# Changes to an antibody Fv modelled against a Planctomycetota ferredoxin

Target, a ferredoxin from Planctomycetota (possibly one domain of it): MSKFTHHIFVCNKCKPPKHLRDGKHDSAKLRAALKKEIKRLGLKAQVRANDSGCLDQCDDGQVVVIYPQAIWYGGVTEGDAERIIHETILAGKVLEDLQIPSERLGCGKVTKKMESESSSAPSPSS

Starting Fv: VH: EVQLVQSGAEVKKPGSSVKVSCKASGYTFTRYYMHWVRQAPGQGLEWIGYIDPKSGSTKYAQKFQGRVTLTSDKSTSTAYMELSSLRSEDTAVYYCARDYYSAGWLDVWGQGTTVTVSS VL: DIQMTQSPSSLSASVGDRVTITCRASEHINFTVSWYQQKPGKVPKLLIYNMNNLEEGVPSRFSGSGSGTDFTLTISSLQPEDVATYYCQHWKGYTITFGQGTRLEIK

Backbone model:
Amino acid sequence: MSKFTHHIFVCNKCKPPKHLRDGKHDSAKLRAALKKEIKRLGLKAQVRANDSGCLDQCDDGQVVVIYPQAIWYGGVTEGDAERIIHETILAGKVLEDLQIPSERLGCGKVTKKMESESSSAPSPSS
Amino acid sequence: EVQLVQSGAEVKKPGSSVKVSCKASGYTFTRYYMHWVRQAPGQGLEWIGYIDPKSGSTKYAQKFQGRVTLTSDKSTSTAYMELSSLRSEDTAVYYCARDYYSAGWLDVWGQGTTVTVSS
Amino acid sequence: DIQMTQSPSSLSASVGDRVTITCRASEHINFTVSWYQQKPGKVPKLLIYNMNNLEEGVPSRFSGSGSGTDFTLTISSLQPEDVATYYCQHWKGYTITFGQGTRLEIK
């Protein structure tokens, strides 16, 4: 059994997407916004937000993961914090606009050619 | 002071419709979902659904899908519940209650509106 | 659909007694359980939100706990003004489910 029903990890090595790299968005602000909302709603016994190191998902930064649910969010900024806490943590909804598709995670990331799907990349010449 | 003030009691015939209003004051109307809950005489609480006044988005309990319509008016900070095809078992006190942006608990309740359905 | 079943349906207790009301979920749920008090002739009032958080202005003799399928509202020392029906409530998937209620009376 997990100590927390939801453990949120914020990658502190990822940068936001290029269009949000305006100096206003960083992982520390994102984590602080998550912690502020967790505290405001009285969730500290069940929900935790911590820094992580690199999660090997930098192309999708800023990255937030939630365990044990195994939810992987990308392109996250501090402006998403309230929505993540209220909709995902409290209401149980995975936010599709933030969700990193499984083909961009782990075993799907560099092995897309092993799966038959509509979005196929050409064979690299490498 | 936060208040939810509902419209007055209604007596209706079977097959008709009722529309109950809930006027909010003392807070930012669009920051809270408005839920509707009813209580038949001697019975427990039964959730009907909610509206998000900011977007107009709604969710209804399965039992009421197709018979209930929730609306709101941002300019008057008023939420509305309309229930159609009324039956005697719809006789109840109907409450509005607010929920800070899908937090999932109802911190302020209206005074209730008695709807009586009788032939 | 998650069902919330309260027990007991009613109980009678003396002033000063420790009172426990249980709400059982039909499957494992998270902590998003809240408790309401409805005194006779009054509207429901929020007591506890998210399992164990006391709403502002609620006496400290009220507390909430639980995990998995079993959730509990406790009144540590029953007072005459606590005569009411108590409801548990679950929130998930933008849906509220209420327990059927527990009527509490003074002996």

The site is largely helical, with a hydrophobic patch (L41, L43, L90, A91) beside polar residues (R40, E82, R83, H86, E87). CDR-H3 initially covers the polar side, while VL meets most of the patch.

All structures and binding outcomes here come from computation, not measurement. Numbering is sequential along each chain; Fv residues are marked VH or VL, and unmarked residues are the target's.

## VH S102A + VL T32V

As a variant of the starting design, this mutant is a stronger predicted binder. In CDR-H3, VH S102 only grazes H86, E87 and L90. With alanine there, the backbone of VH A102 and VH A103 hydrogen-bonds to H86, replacing a bond from VH Y101. VL V32 in CDR-L1 rests against L90 as threonine did, but offers the leucine a methyl in place of a hydroxyl. VL N50 also gains a hydrogen bond to the L41 backbone. Either change could be responsible, and both are carried forward.

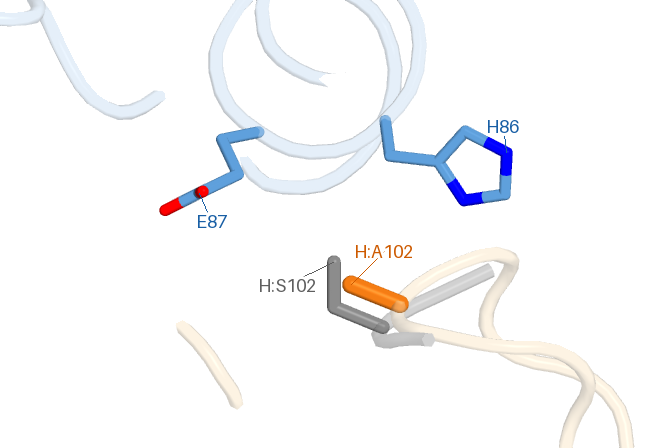
VH S102A beside H86 and E87, with the old side chain gray, the new one orange and target residues blue. In every panel, a dashed line is a polar contact in that particular model; only those that persist from model to model count as bonds in the text.

## VH D99M + VL N30F

In the modelling, this pair appears to compromise binding severely, leaving no reliable pose. VH D99 in CDR-H3 has no stable target contact to lose. VL N30 in CDR-L1 only brushes H6 and I89, and a phenyl ring may be too bulky there.

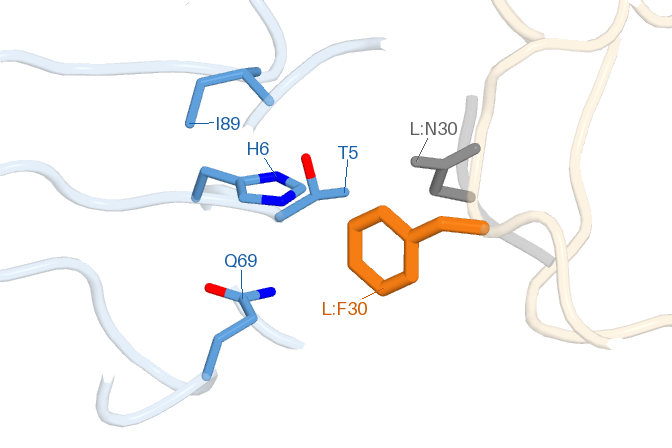
VL N30F near T5, H6, Q69 and I89.

## VL M51S + VL W91F

Following these changes, predicted binding is greatly reduced. Serine removes the faint contact of VL M51, in CDR-L2, with Q46. In CDR-L3, VL W91 lies against L90 and A91, whereas the smaller phenylalanine reaches only A91. Poorer coverage of the hydrophobic patch may contribute.

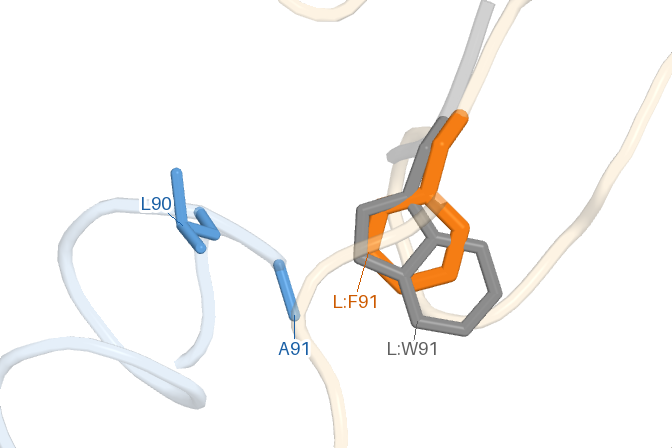
VL W91F with L90 and A91.

## VH Y100E + VL Y94G

As for this mutant, the Fv is expected to bind far worse, and its placement is uncertain. VH Y100 lies against R40 and H86 and hydrogen-bonds to E82, which a glutamate could repel. Glycine removes the VL Y94 ring from E87, A91 and K93, along with its hydrogen bond to E87.

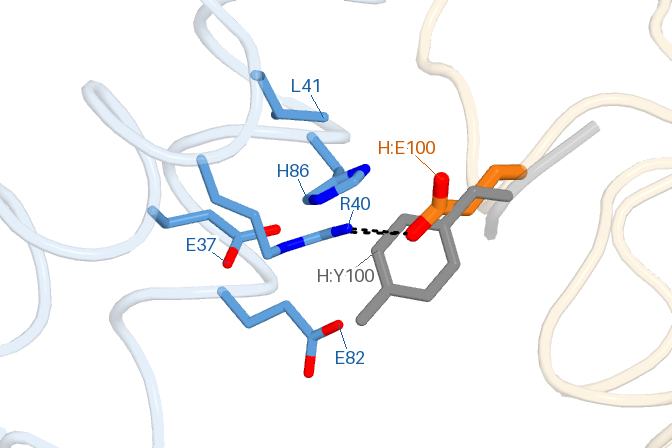
VH Y100E among E37, R40, L41, E82 and H86.

## VL F31L + VL G93R

Relative to the best design so far, this mutant is a much weaker predicted binder, without a dependable pose. VL F31 spans T5, L43, Q46, V47 and L90, a surface leucine probably cannot fill. VL G93 makes a backbone-to-backbone hydrogen bond with A91, which a large arginine might disturb.

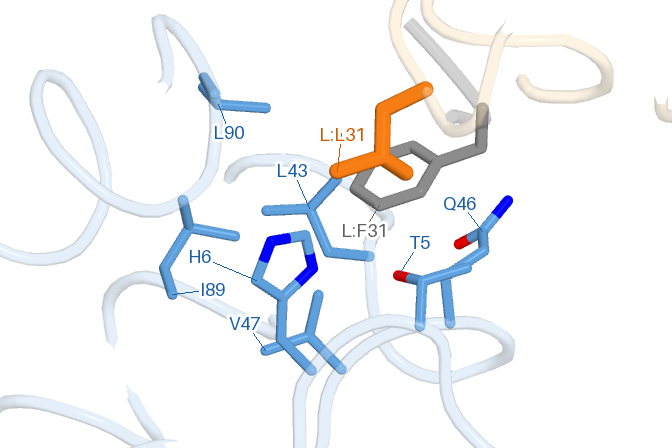
VL F31L among T5, H6, L43, Q46, V47, I89 and L90.

## VH A102K + VL V32T

Computationally, this pair appears to compromise binding badly. VH K102 keeps the backbone bond to H86, and the restored VL T32 still meets L90. However, the bond to H86 from VH A103 shifts back to VH Y101, which loses its packing against E87, while VH Y100 loses R40. The long lysine may unsettle CDR-H3, although the reversion could also matter.

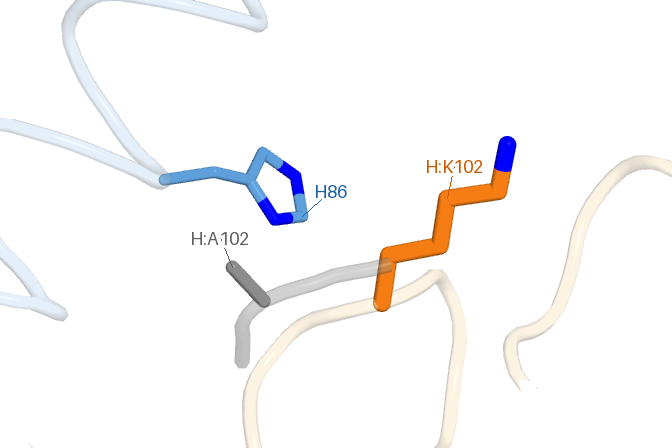
VH A102K beside H86.

## VH Y100F + VL N30S

Following these changes, predicted binding is essentially unaltered. VH F100 retains the ring contacts with R40 and H86 but cannot hydrogen-bond to E82, suggesting that the hydroxyl is dispensable. VL S30 stays small and just grazes H6, and VH R31 now sits near the like-charged R40. Neither change is kept.

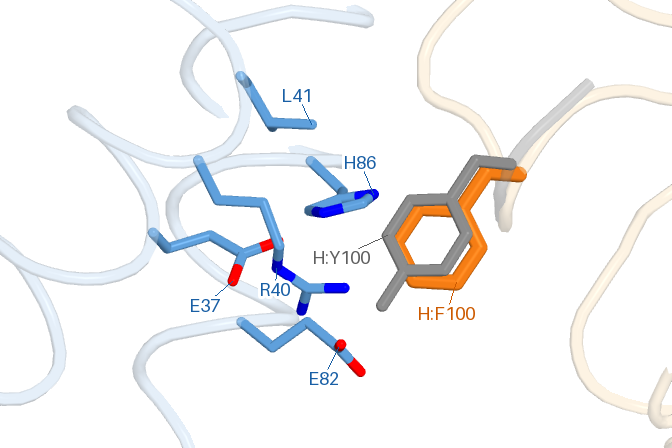
VH Y100F among E37, R40, L41, E82 and H86.

## VH A102T + VH A103N

As for this pair, the Fv ends up binding far worse in prediction, with no trustworthy pose. Both alanines bond to H86 through their backbone. Branched threonine and polar asparagine may crowd this close approach or reshape the loop.

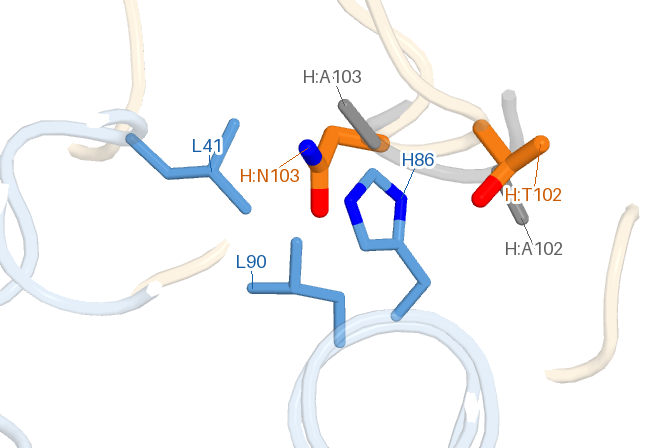
VH A102T + VH A103N laid onto the earlier design's pose, with L41, H86 and L90.

## VH R31V + VL N30R

Against the best design so far, this mutant is a far weaker predicted binder and cannot be placed reliably. Valine cannot make the salt bridge from VH R31, in CDR-H1, to E82. VL R30 also brings bulk and charge toward H6 and I89.

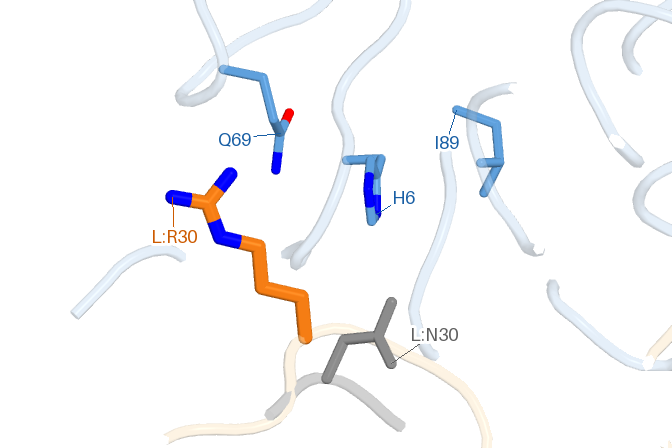
VL N30R laid onto the earlier design's pose, near H6, Q69 and I89.

## VH Y100I + VL N30L

In the calculations, these changes appear to compromise binding heavily, and no clear pose emerges. VH I100 is hydrophobic but lacks a flat face for R40 and H86. VL L30 replaces a small polar residue near H6 and I89 with a greasy one.

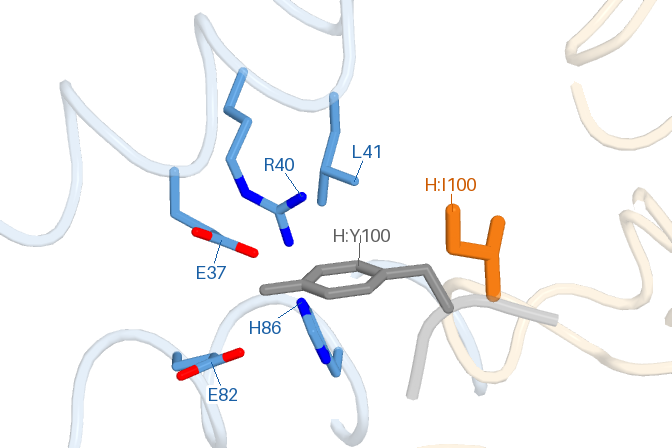
VH Y100I among E37, R40, L41, E82 and H86.

## VH Y100G + VL N50R

Following this pair, predicted binding is sharply reduced and the pose becomes unreliable. Glycine removes the VH Y100 side chain altogether. In CDR-L2, VL N50 bonds to the L41 backbone and touches L43, a snug arrangement that arginine may be too long to reproduce.

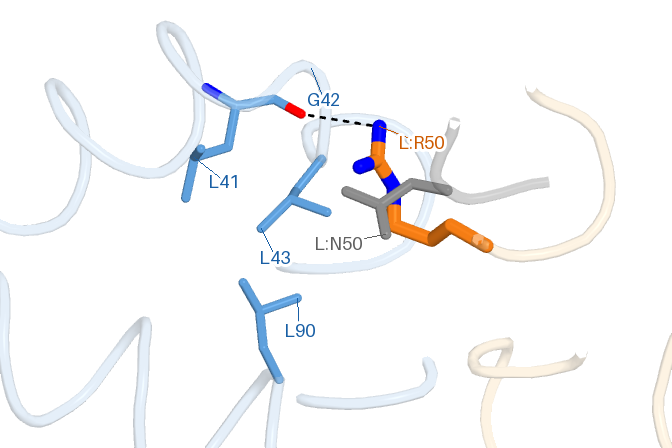
VL N50R with L41, G42, L43 and L90.

## VH Y100R + VL Y49H

As for this mutant, the Fv is modelled to bind much worse, with no credible pose. VH R100 could pair with E82, but would also put positive charge beside R40. The framework residue VL Y49 only skims L41, so its contacts say little about the effect of histidine.

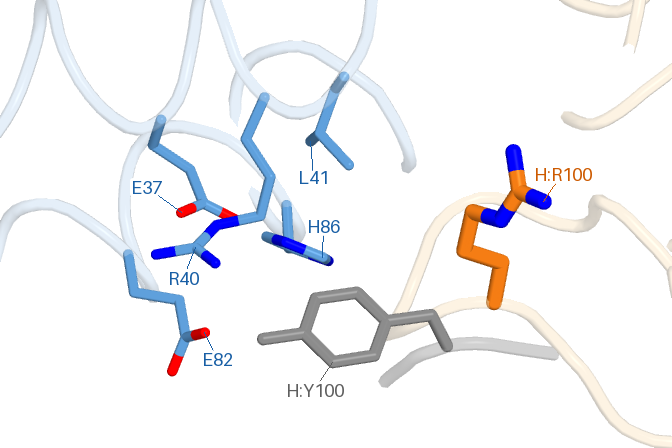
VH Y100R laid onto the earlier design's pose, among E37, R40, L41, E82 and H86.

## VH D99M + VL G93N

As a variant of the best design so far, this mutant is a stronger predicted binder. VH M99 makes no stable target contact, and VL N93 preserves the backbone bond to A91. VH A102 now packs against H86, while VL W91 loses L90 and VL Y94 loses its packing against E87. These shifts do not clearly explain the gain. Both changes are carried forward, and the tolerance of VH M99 points to VL N30F as the likelier liability in their earlier pairing.

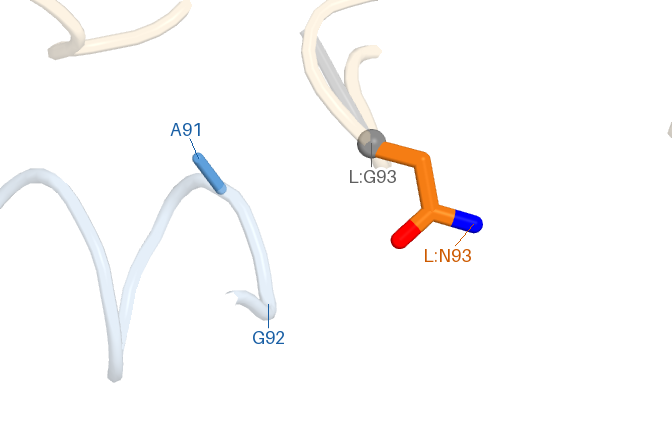
VL G93N beside A91 and G92.

## VH Y33W + VL N52I

In the modelling, this pair appears to boost binding. Neither residue at VH 33, in CDR-H1, contacts the target consistently. VL I52 in CDR-L2 lightly touches A45 and Q46, which asparagine did not, and VL Y94 again packs against E87. Added nonpolar contact or indirect loop support may help, and both changes are kept.

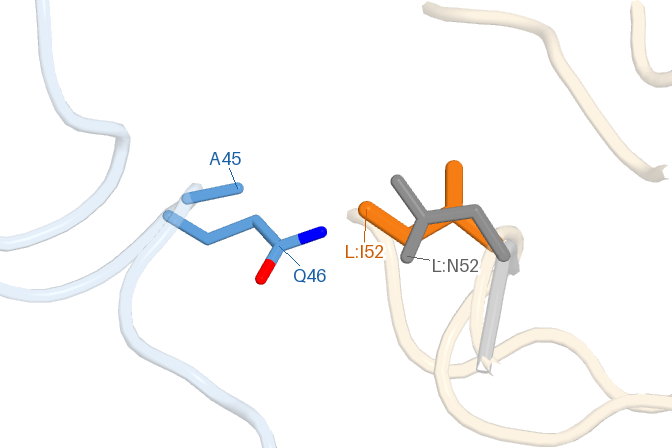
VL N52I near A45 and Q46.

## VL F31M + VL Y94L

Following these changes, predicted binding is reduced. VL M31 meets H6 and Q46 but gives up T5, L43, V47 and L90. VL L94 loses E87 and merely brushes A91 and K93, and VL N50 no longer bonds to the L41 backbone. Aliphatic side chains seem to cover these surfaces less well than rings.

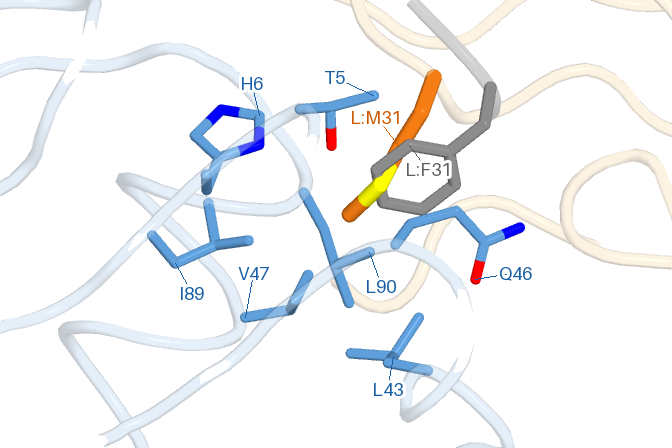
VL F31M among T5, H6, L43, Q46, V47, I89 and L90.

## VH Y100G + VL N93Y

As for this pair, the Fv is expected to bind far worse, with no settled pose. VH Y100 now hydrogen-bonds to R40 as well as E82, and glycine forfeits both bonds and the ring packing. VL Y93 may also crowd the backbone bond to A91.

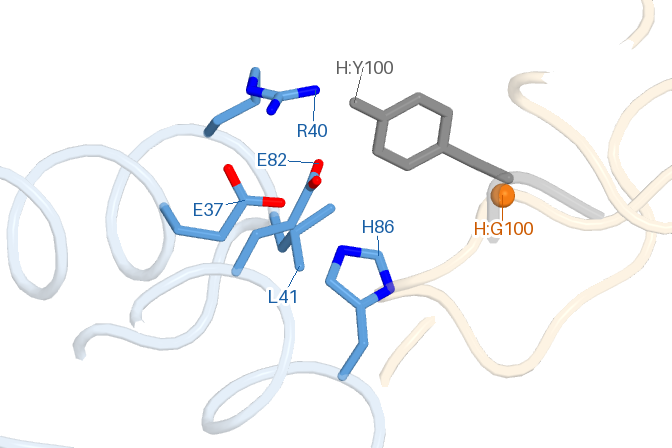
VH Y100G laid onto the earlier design's pose, among E37, R40, L41, E82 and H86.

## VH Y100H + VH A102R

Compared with the best design so far, this mutant is a much weaker predicted binder, and its pose is uncertain. VH H100 is aromatic but smaller and more polar than tyrosine or phenylalanine. VH R102 puts a long, charged side chain where alanine fits closely against H86.

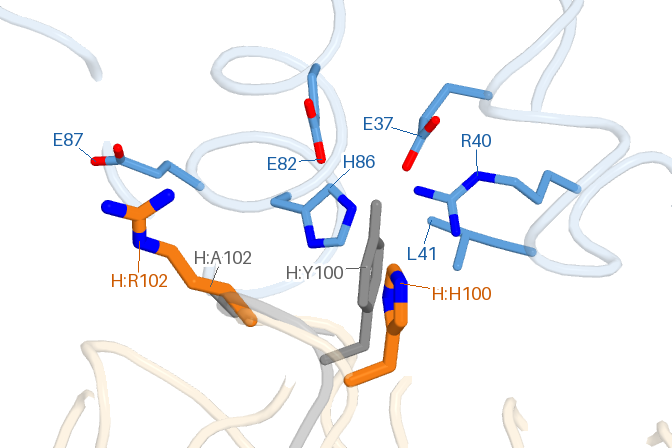
VH Y100H + VH A102R with E37, R40, L41, E82, H86 and E87.

## The final design and the target's preferences

The best design overall carries VH Y33W + VH D99M + VH S102A + VL T32V + VL N52I + VL G93N. It is predicted to bind far better than the starting Fv, with a confidently modelled interface.

Final Fv: VH: EVQLVQSGAEVKKPGSSVKVSCKASGYTFTRYWMHWVRQAPGQGLEWIGYIDPKSGSTKYAQKFQGRVTLTSDKSTSTAYMELSSLRSEDTAVYYCARMYYAAGWLDVWGQGTTVTVSS VL: DIQMTQSPSSLSASVGDRVTITCRASEHINFVVSWYQQKPGKVPKLLIYNMINLEEGVPSRFSGSGSGTDFTLTISSLQPEDVATYYCQHWKNYTITFGQGTRLEIK

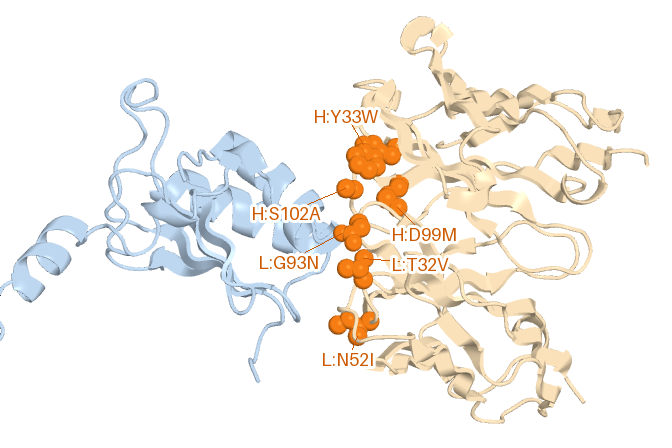
The final complex, with the target pale blue, the Fv pale orange and side chains that differ from the start as orange spheres.

Because changes came in pairs, individual preferences are inferences. On the polar side, the predictions favor tyrosine or phenylalanine at VH 100 against R40 and H86, and alanines at VH 102 and VH 103 whose backbone bonds to H86. VH R31 pairs with E82, while VH Y101 and VH W105, never varied, cover the H86 helix and L41, respectively.

Around the hydrophobic patch, the predictions favor aromatic VL F31, VL W91 and VL Y94, with nonpolar VL V32 against L90. Compact VL N50, VL N53 and VL N93 hydrogen-bond to the target's backbone. They disfavor shrinking the interface rings or replacing them with aliphatic or charged groups, and placing larger side chains at VH 102, VH 103, VL 30 or VL 50, or anything as bulky as arginine or tyrosine at VL 93.